# Designing a minibinder against a thioesterase domain-containing protein

The target was a thioesterase domain-containing protein from *Streptococcus thermophilus*.

Target sequence, possibly a single domain: MALSTGDYAVTLRSNINYLKAGHLSDQLKLEGLCVHNGKTTKVVEVLITNQEEKILTRATFTMYVTGSISE

Starting minibinder: MEVDSDDDGDGDDLAFVIAEFVAYAEAYGRNSEKVERILRKTIEKFLEAVREGKADPSDEETRRKFMNEFKEELRRD

Backbone model:
């Protein structure tokens, strides 16, 4: 784990399921949802879908807040 | 000999990097049009660099460079 001074948050854990291969020519729909928005720990689910509405990637990231946000 | 199919990861590395950009943006804040625009710009620059052979999504230094630039743009007004 590498921490950089000034970062808002760092990724502590990721769980990624590659459901279908993506291609560089794909048009991607990217959706993120913060399913846990704690003071020091945030959990975000990410969904990547292609132009045919097929799910390519589903991921969960656990992020540790190391900085503060203004608002 | 060990022959292993685990090593098919350029697509996996690309998806990881994109997913982490999205996760950071979502954790950072939100629904702002500025954050979404910066996210889109960052992903497009990364994909274009990969397409042109100027970035390797499996290279940790390259991933860190793009992530750092993204974080800097989020902090900037």
């Amino acid at each position: 784990m590498a921490l950089s001074t000034g970062d808002y948050a760092v990724t502590l854990r990721s769980n990624i399921n590659y459901l279908k291969a993506g291609h560089l020519s794909d048009q991607l729909k990217l959706e993120g949802l913060c399913v846990h928005n704690g003071k020091t720990t945030k959990v975000v689910e990410v969904l990547i879908t292609n132009q045919e509405e097929k799910i390519l990637t589903r991921a969960t990231f656990t992020m540790y807040v190391t900085g503060s946000i203004s608002e | 000999m060990e022959v292993d199919s685990d090593d098919d990861g350029d697509g996996d590395d690309l998806a990881f990097v994109i997913a982490e950009f999205v996760a950071y943006a979502e954790a950072y804040g939100r629904n702002s049009e500025k954050v979404e625009r910066i996210l889109r710009k960052t992903i497009e620059k990364f994909l274009e660099a990969v397409r042109e052979g100027k970035a390797d999504p499996s290279d940790e230094e390259t991933r860190r460079k793009f992530m750092n630039e993204f974080k800097e743009e989020l902090r900037r007004d």

All structures and outcomes here were computed predictions, and none was confirmed by experiment.

## The first helix and the target's strands

Step 1 made the swap A19T in the binder's first helix, where Ala19 lay against target Val46 and Phe61. The variant was predicted to be a weaker hit than the parent, meaning the best design so far, and was dropped. It could not be docked with confidence, so the cause was uncertain; perhaps this version of the binder accommodated a branched side chain poorly there.

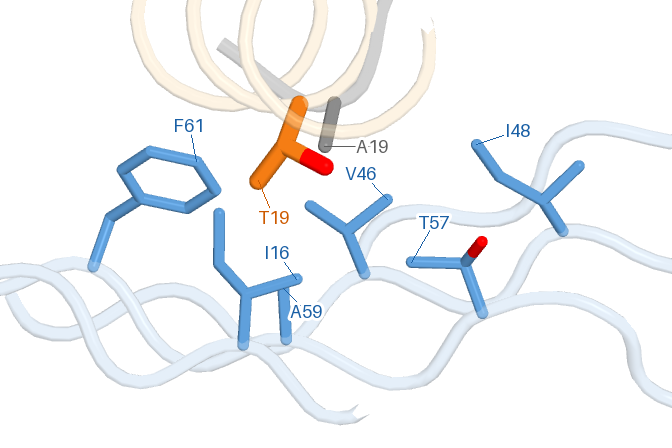
A19T laid onto the parent's pose near target Val46, Ile48, Ala59 and Phe61, with the old side chain gray, the new one orange and target residues blue. Throughout, dashed lines are the polar contacts of just the one model drawn; the text goes by what most predictions agree on, which may be fewer bonds.

Step 2 combined D7A+D10P+I18M. Binder Asp7 and Asp10 had no lasting contact with the target, while Ile18 touched target Leu30 and Ile48. Once the swaps were made, the predicted interaction was strengthened, and this design became the parent. Met18 lay against target Leu28 and Leu30, binder Ala27 gained target Met63, and Ala7 and Pro10 found no stable partner. Flexible methionine may have suited the leucine patch, although removing two negative charges could also have mattered.

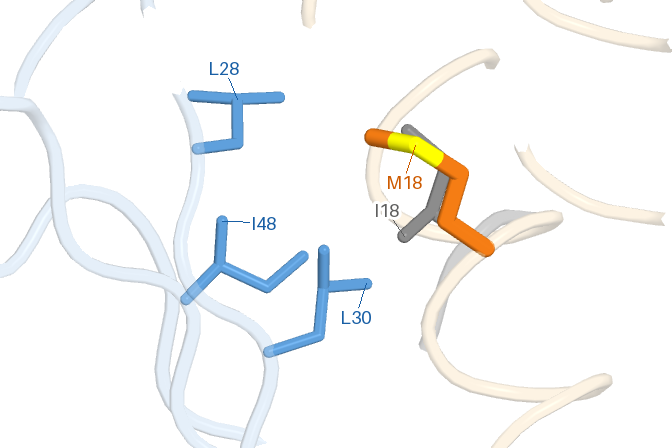
I18M with target Leu28, Leu30 and Ile48.

Step 3 tried D12P+F16R+Y24Q. Binder Asp12 rested on target Tyr18 and hydrogen-bonded to it through its own backbone, and Phe16 covered target Ile16 and Phe61. Binder Tyr24 bonded to the backbone of target Tyr8 and touched Ala9 and Met63. Computed scoring placed the variant far below the parent. No reliable binding mode emerged, plausibly because arginine brought charge onto a nonpolar patch while two aromatic rings were lost.

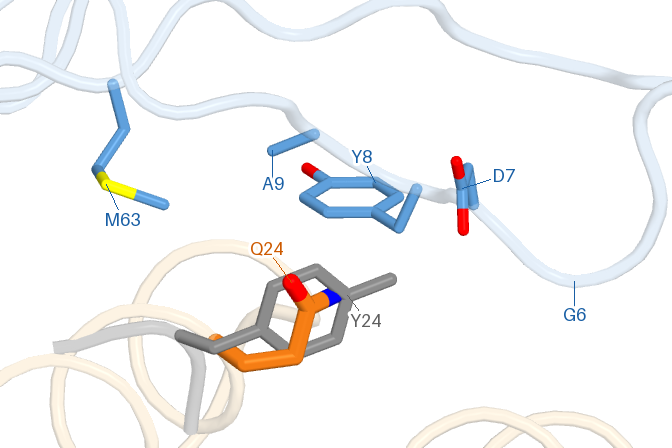
Y24Q laid onto the parent's pose near target Tyr8, Ala9 and Met63.

Step 4 introduced D12N+A19E+A23E, altering the contact with target Tyr18 and two binder alanines that faced target Val46, Val44 and Phe61. The prediction: a far worse binder. Its position on the target was unresolved. Glutamate is costly to bury without a partner, and two of them probably could not fit where the helix approached these hydrophobic residues.

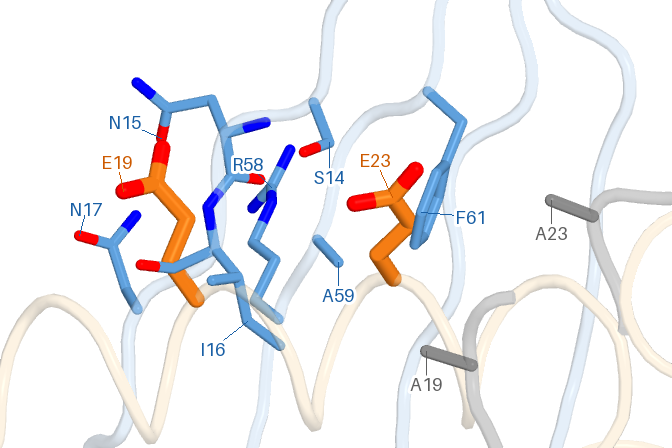
A19E+A23E laid onto the parent's pose near target Ser14, Ile16, Ala59 and Phe61.

Step 5 made D12R+A19L+E26T. Binder Asp12 had touched target Tyr18, Ala19 target Val46 and Phe61, and Glu26 target Gly32 and Val44. In silico, the swaps were expected to lower affinity sharply, and no trustworthy complex formed. Leucine matched the nonpolar surface chemically, so its bulk was a likely problem, though the other swaps could have contributed.

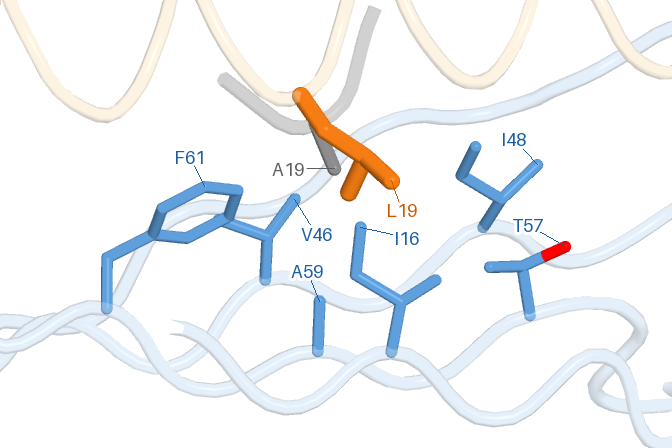
A19L with target Ile16, Val46, Ile48 and Phe61.

## The N-terminal strand and the ends of the first helix

Step 6 made the single swap S5V in the binder's N-terminal strand, where Ser5 had no persistent target contact. The modeled complex suggested tighter binding, and the variant became the parent. The binder shifted: Val5 formed a backbone-to-backbone hydrogen bond with target Leu28, and Met1 formed another with target Gly32. Binder Glu2 settled against target Lys29, near the like charge of Glu31, while binder Met18 and Val50 lost target Leu28 and Leu24, respectively. Valine favors an extended backbone, so it probably helped the strand pair with the target's.

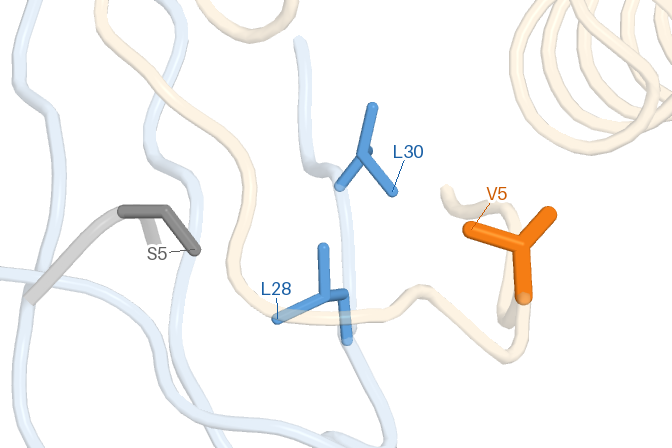
S5V near target Leu28 and Leu30, with the old binder laid onto the new pose.

Step 7 combined A19T+E26Q+D77Q. Binder Ala19 still faced target Val46 and Phe61, and Asp77 grazed target Ser70. Binder Glu26 lay along target Gly32, Leu33, Cys34 and Val44, bonding to the Cys34 backbone. The variant was predicted to be a comparable hit, and the parent stayed. Thr19 added target Ile48 and Ala59, but Gln26 lacked the backbone bond and binder Glu20 lost its bond to target Thr11. Threonine seemed a marginal fit, perhaps tolerated now because of the paired strand or the accompanying swaps.

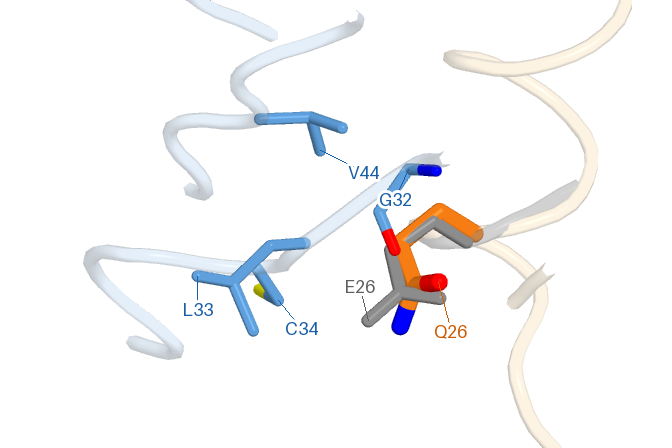
E26Q with target Gly32, Leu33, Cys34 and Val44.

Step 8 tested D12P alone, at the start of the first helix beside target Tyr18. With this swap, the predicted interaction was preserved, and the parent was retained. Pro12 kept both the packing and the backbone hydrogen bond, suggesting that neither required aspartate. Proline is often accepted in a helix's first turn, which pointed to the other two swaps as the trouble in step 3.

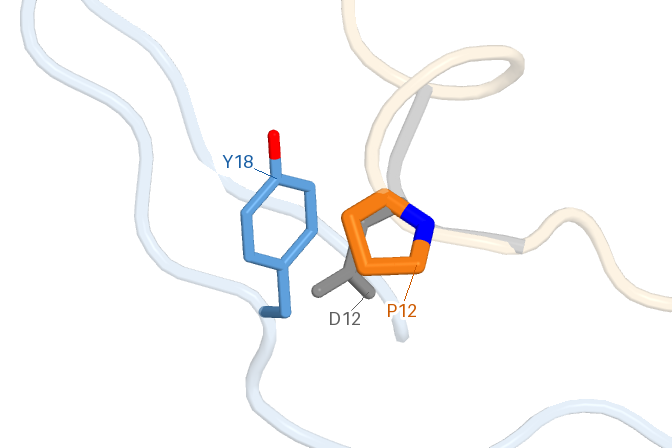
D12P with target Tyr18.

Step 9 placed D6P in the binder's strand, where Asp6 only brushed target Asp26 and Gln27. Computed scoring put it level with the parent, and it was not kept. Pro6 made the same glancing contacts, so this side chain apparently contributed little.

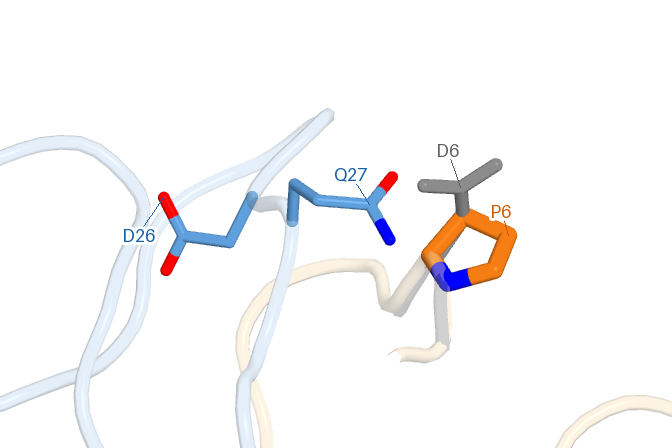
D6P with target Asp26 and Gln27.

Step 10 tried M1I+E26W+Y28V. Binder Met1 paired with target Gly32, Glu26 bonded to target Cys34, and Tyr28 leaned on target Tyr8 and Ile69. The computed result: a worse binder. Ile1 kept the pairing, and Val28 added backbone bonds to target Ser68 and Ile69. Trp26 reached target Asn37 and Lys42 but gave up Gly32, Leu33 and the Cys34 bond, while binder Ala23 left target Val44. The large ring may have disturbed the seating of the helix despite the new contacts.

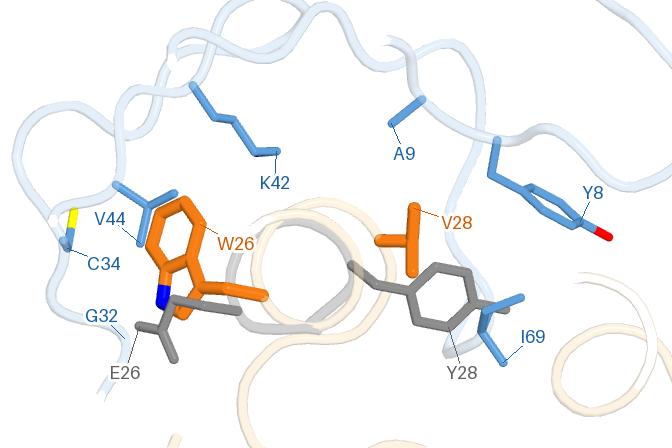
E26W+Y28V with target Tyr8, Cys34, Lys42, Val44 and Ile69.

## The middle of the first helix

Step 11 made A19Q+V22A+K71N. Binder Ala19 and Val22 together covered target Leu30, Val46 and Phe61, while Lys71, in the third helix, formed a salt bridge with target Asp7. In silico, the swaps were expected to reduce affinity greatly. The binder had no dependable placement; crowding at position 19, reduced hydrophobic cover and the missing charge pair were all possible causes.

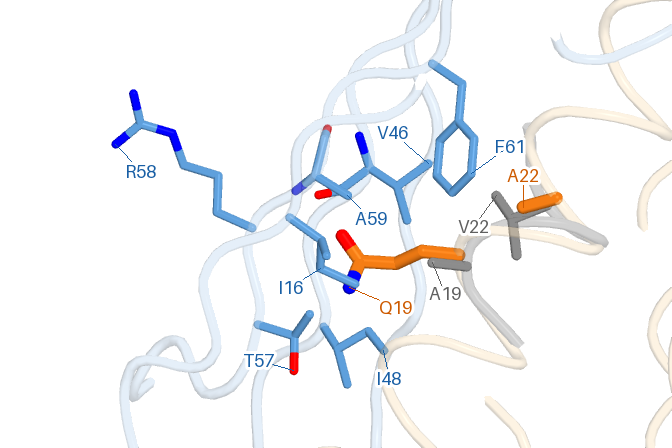
A19Q+V22A laid onto the parent's pose near target Val46, Ile48 and Phe61.

Step 12 changed only the binder alanine facing target Val46 and Phe61, with A19F. Modeling suggested much looser binding than the parent's and gave no convincing arrangement of the two chains. Because phenylalanine is nonpolar and came alone, this was the clearest sign that position 19 was limited by space.

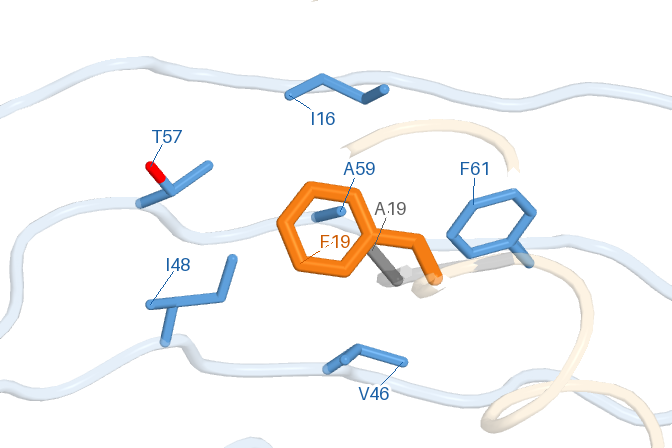
A19F with target Val46, Ile48, Ala59 and Phe61.

Step 13 made M18E, replacing a binder methionine that rested on target Leu30. The variant was predicted to be a far weaker hit than the parent and could not be placed reliably. Isoleucine and methionine had both docked here, so the leucine patch probably needed a hydrophobic partner and disfavored a carboxylate.

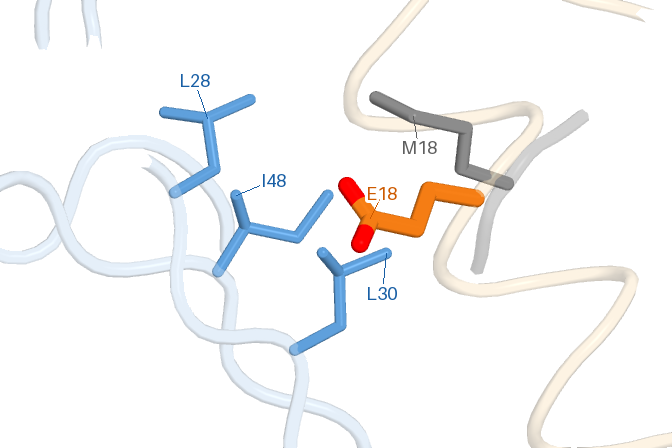
M18E laid onto the parent's pose near target Leu28, Leu30 and Ile48.

## The rim of the interface

Step 14 combined V5T+D12A+Y28N. Binder Val5 paired with target Leu28, Asp12 met target Tyr18, and Tyr28 touched target Tyr8 and Ile69. Once these swaps were made, the predicted interaction was severely undermined. Thr5 and Ala12 kept the old contacts, but Asn28 lost target Tyr8, and binder Asp8 and Glu26 lost their bonds to the backbones of target Ser25 and Cys34. More polar residues at 5 and 28 may have loosened both regions, though the contacts did not fully explain so large a drop.

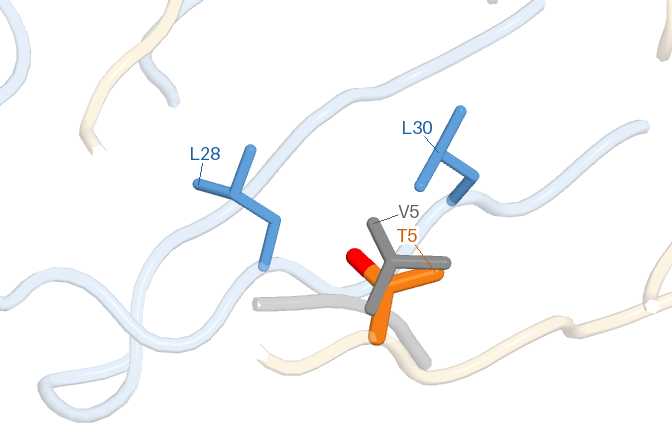
V5T with target Leu28 and Leu30.

Step 15 tried D12Q+Y28M+I43F, again changing binder Asp12 and Tyr28, along with Ile43, which skimmed target Leu30 from the second helix. Computed scoring placed it below the parent. Gln12 held target Tyr18, Phe43 had no regular partner, and Met28 traded target Tyr8 and Ile69 for Asp7. Losing the tyrosine ring may have outweighed gains such as a salt bridge between binder Glu2 and target Lys29.

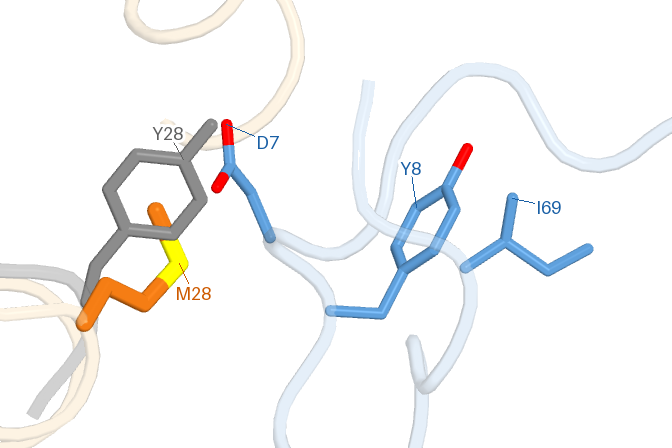
Y28M with target Asp7, Tyr8 and Ile69.

Step 16 introduced D12P+A15M+F66W. Binder Asp12 touched target Tyr18, Ala15 touched target Tyr18 and Thr57, and Phe66 in the third helix had no consistent target contact. The prediction: a better binder, which became the parent. Met15 kept alanine's partners and extended to target Ile48 and Leu56, although binder Ala27 lost its packing against target Met63. Pro12 behaved as before, and Trp66 stayed out of the interface. Extra hydrophobic cover by methionine was a plausible explanation, but no variant separated it from an indirect effect of tryptophan.

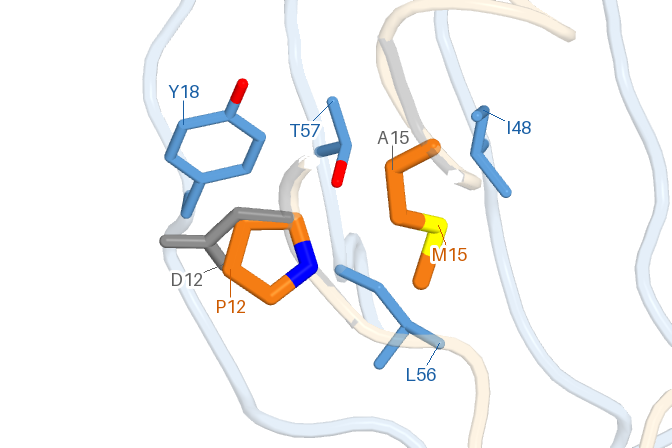
A15M+D12P with target Tyr18, Ile48, Leu56 and Thr57.

Step 17 made E26L+A27M+R75Q. Binder Glu26 and Arg75 bonded to the backbones of target Cys34 and Gly6, respectively, while Ala27 lightly touched target Tyr8, Lys42, Val44 and Met63. In silico, the swaps were expected to lower affinity. Met27 nestled against target Ala9, Lys42 and Met63, but both bonds disappeared and binder Ala23 again left target Val44. The added nonpolar bulk apparently did not repay those losses.

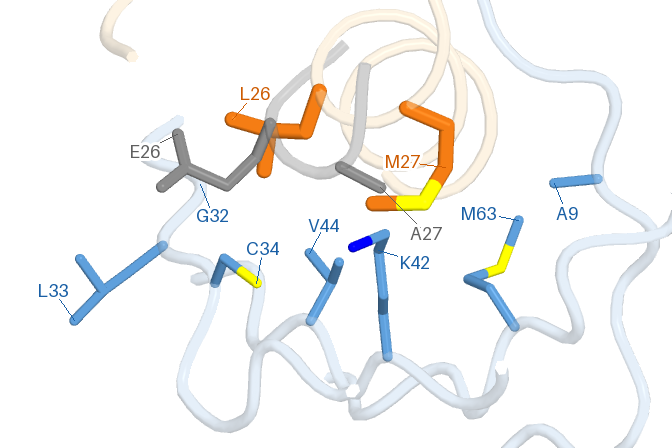
E26L+A27M with target Ala9, Cys34, Lys42, Val44 and Met63.

Step 18 combined E2V+A19T+E26Q. Binder Glu2 lay against target Lys29 and Glu31, Ala19 faced target Val46 and Phe61, and Glu26 bonded to target Cys34. The modeled complex suggested essentially unchanged binding, so the parent stayed. Val2 kept its neighbors without the like-charge pairing, and Thr19 again added target Ile48 and Ala59. As in step 7, the bonds to target Cys34 and Thr11 were lost, so gains and losses may have canceled.

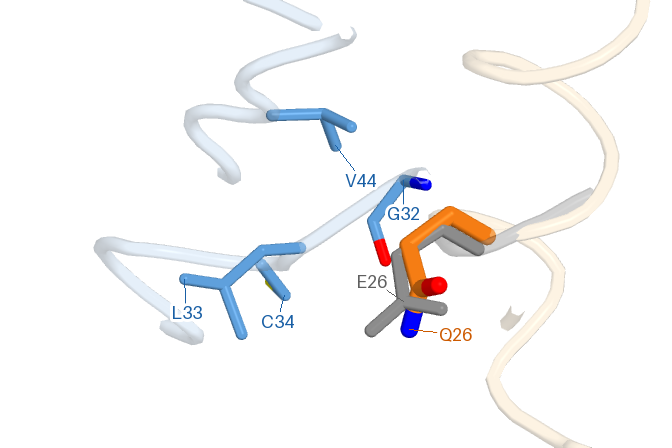
E26Q beside target Gly32, Leu33, Cys34 and Val44.

## The whole interface

The best design came from step 16 and carried S5V+D7A+D10P+D12P+A15M+I18M+F66W. It was predicted to bind far better than the start, with a confidently modeled interface.

Final sequence: MEVDVDADGPGPDLMFVMAEFVAYAEAYGRNSEKVERILRKTIEKFLEAVREGKADPSDEETRRKWMNEFKEELRRD

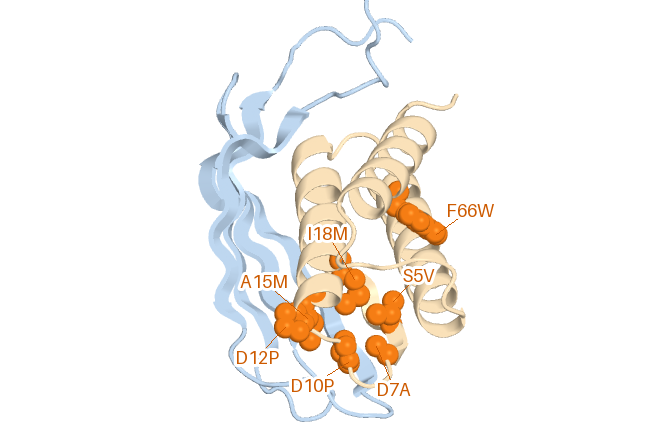
The final complex, with the target pale blue, the binder pale orange and side chains that differ from the start as orange spheres.

The predictions favored a helix lying close against the target's hydrophobic strands. Binder Met15, Phe16, Met18 and Val22 supplied nonpolar cover, while small Ala19 and Ala23 sat over target Val44, Val46 and Phe61. Beside the helix, they favored an extended strand with valine at position 5, pairing binder residues 1, 3, 5 and 7 with the backbones of target Gly32, Leu30, Leu28 and Asp26.

At the rim, the preferred binder kept aromatic Tyr24 and Tyr28 near target Tyr8, hydrogen bonds from Glu20, Glu26 and Arg75, and the salt bridge from Lys71 to target Asp7, although none of these was tested alone. Binder positions 6 and 12 were more permissive and accepted proline.

The predictions argued against charge on the hydrophobic face and against anything larger than threonine at binder position 19, where even threonine brought no gain. Less certainly, because the swaps came in groups, they disfavored bulky nonpolar residues at positions 26 and 27 and removal of the ring at position 28.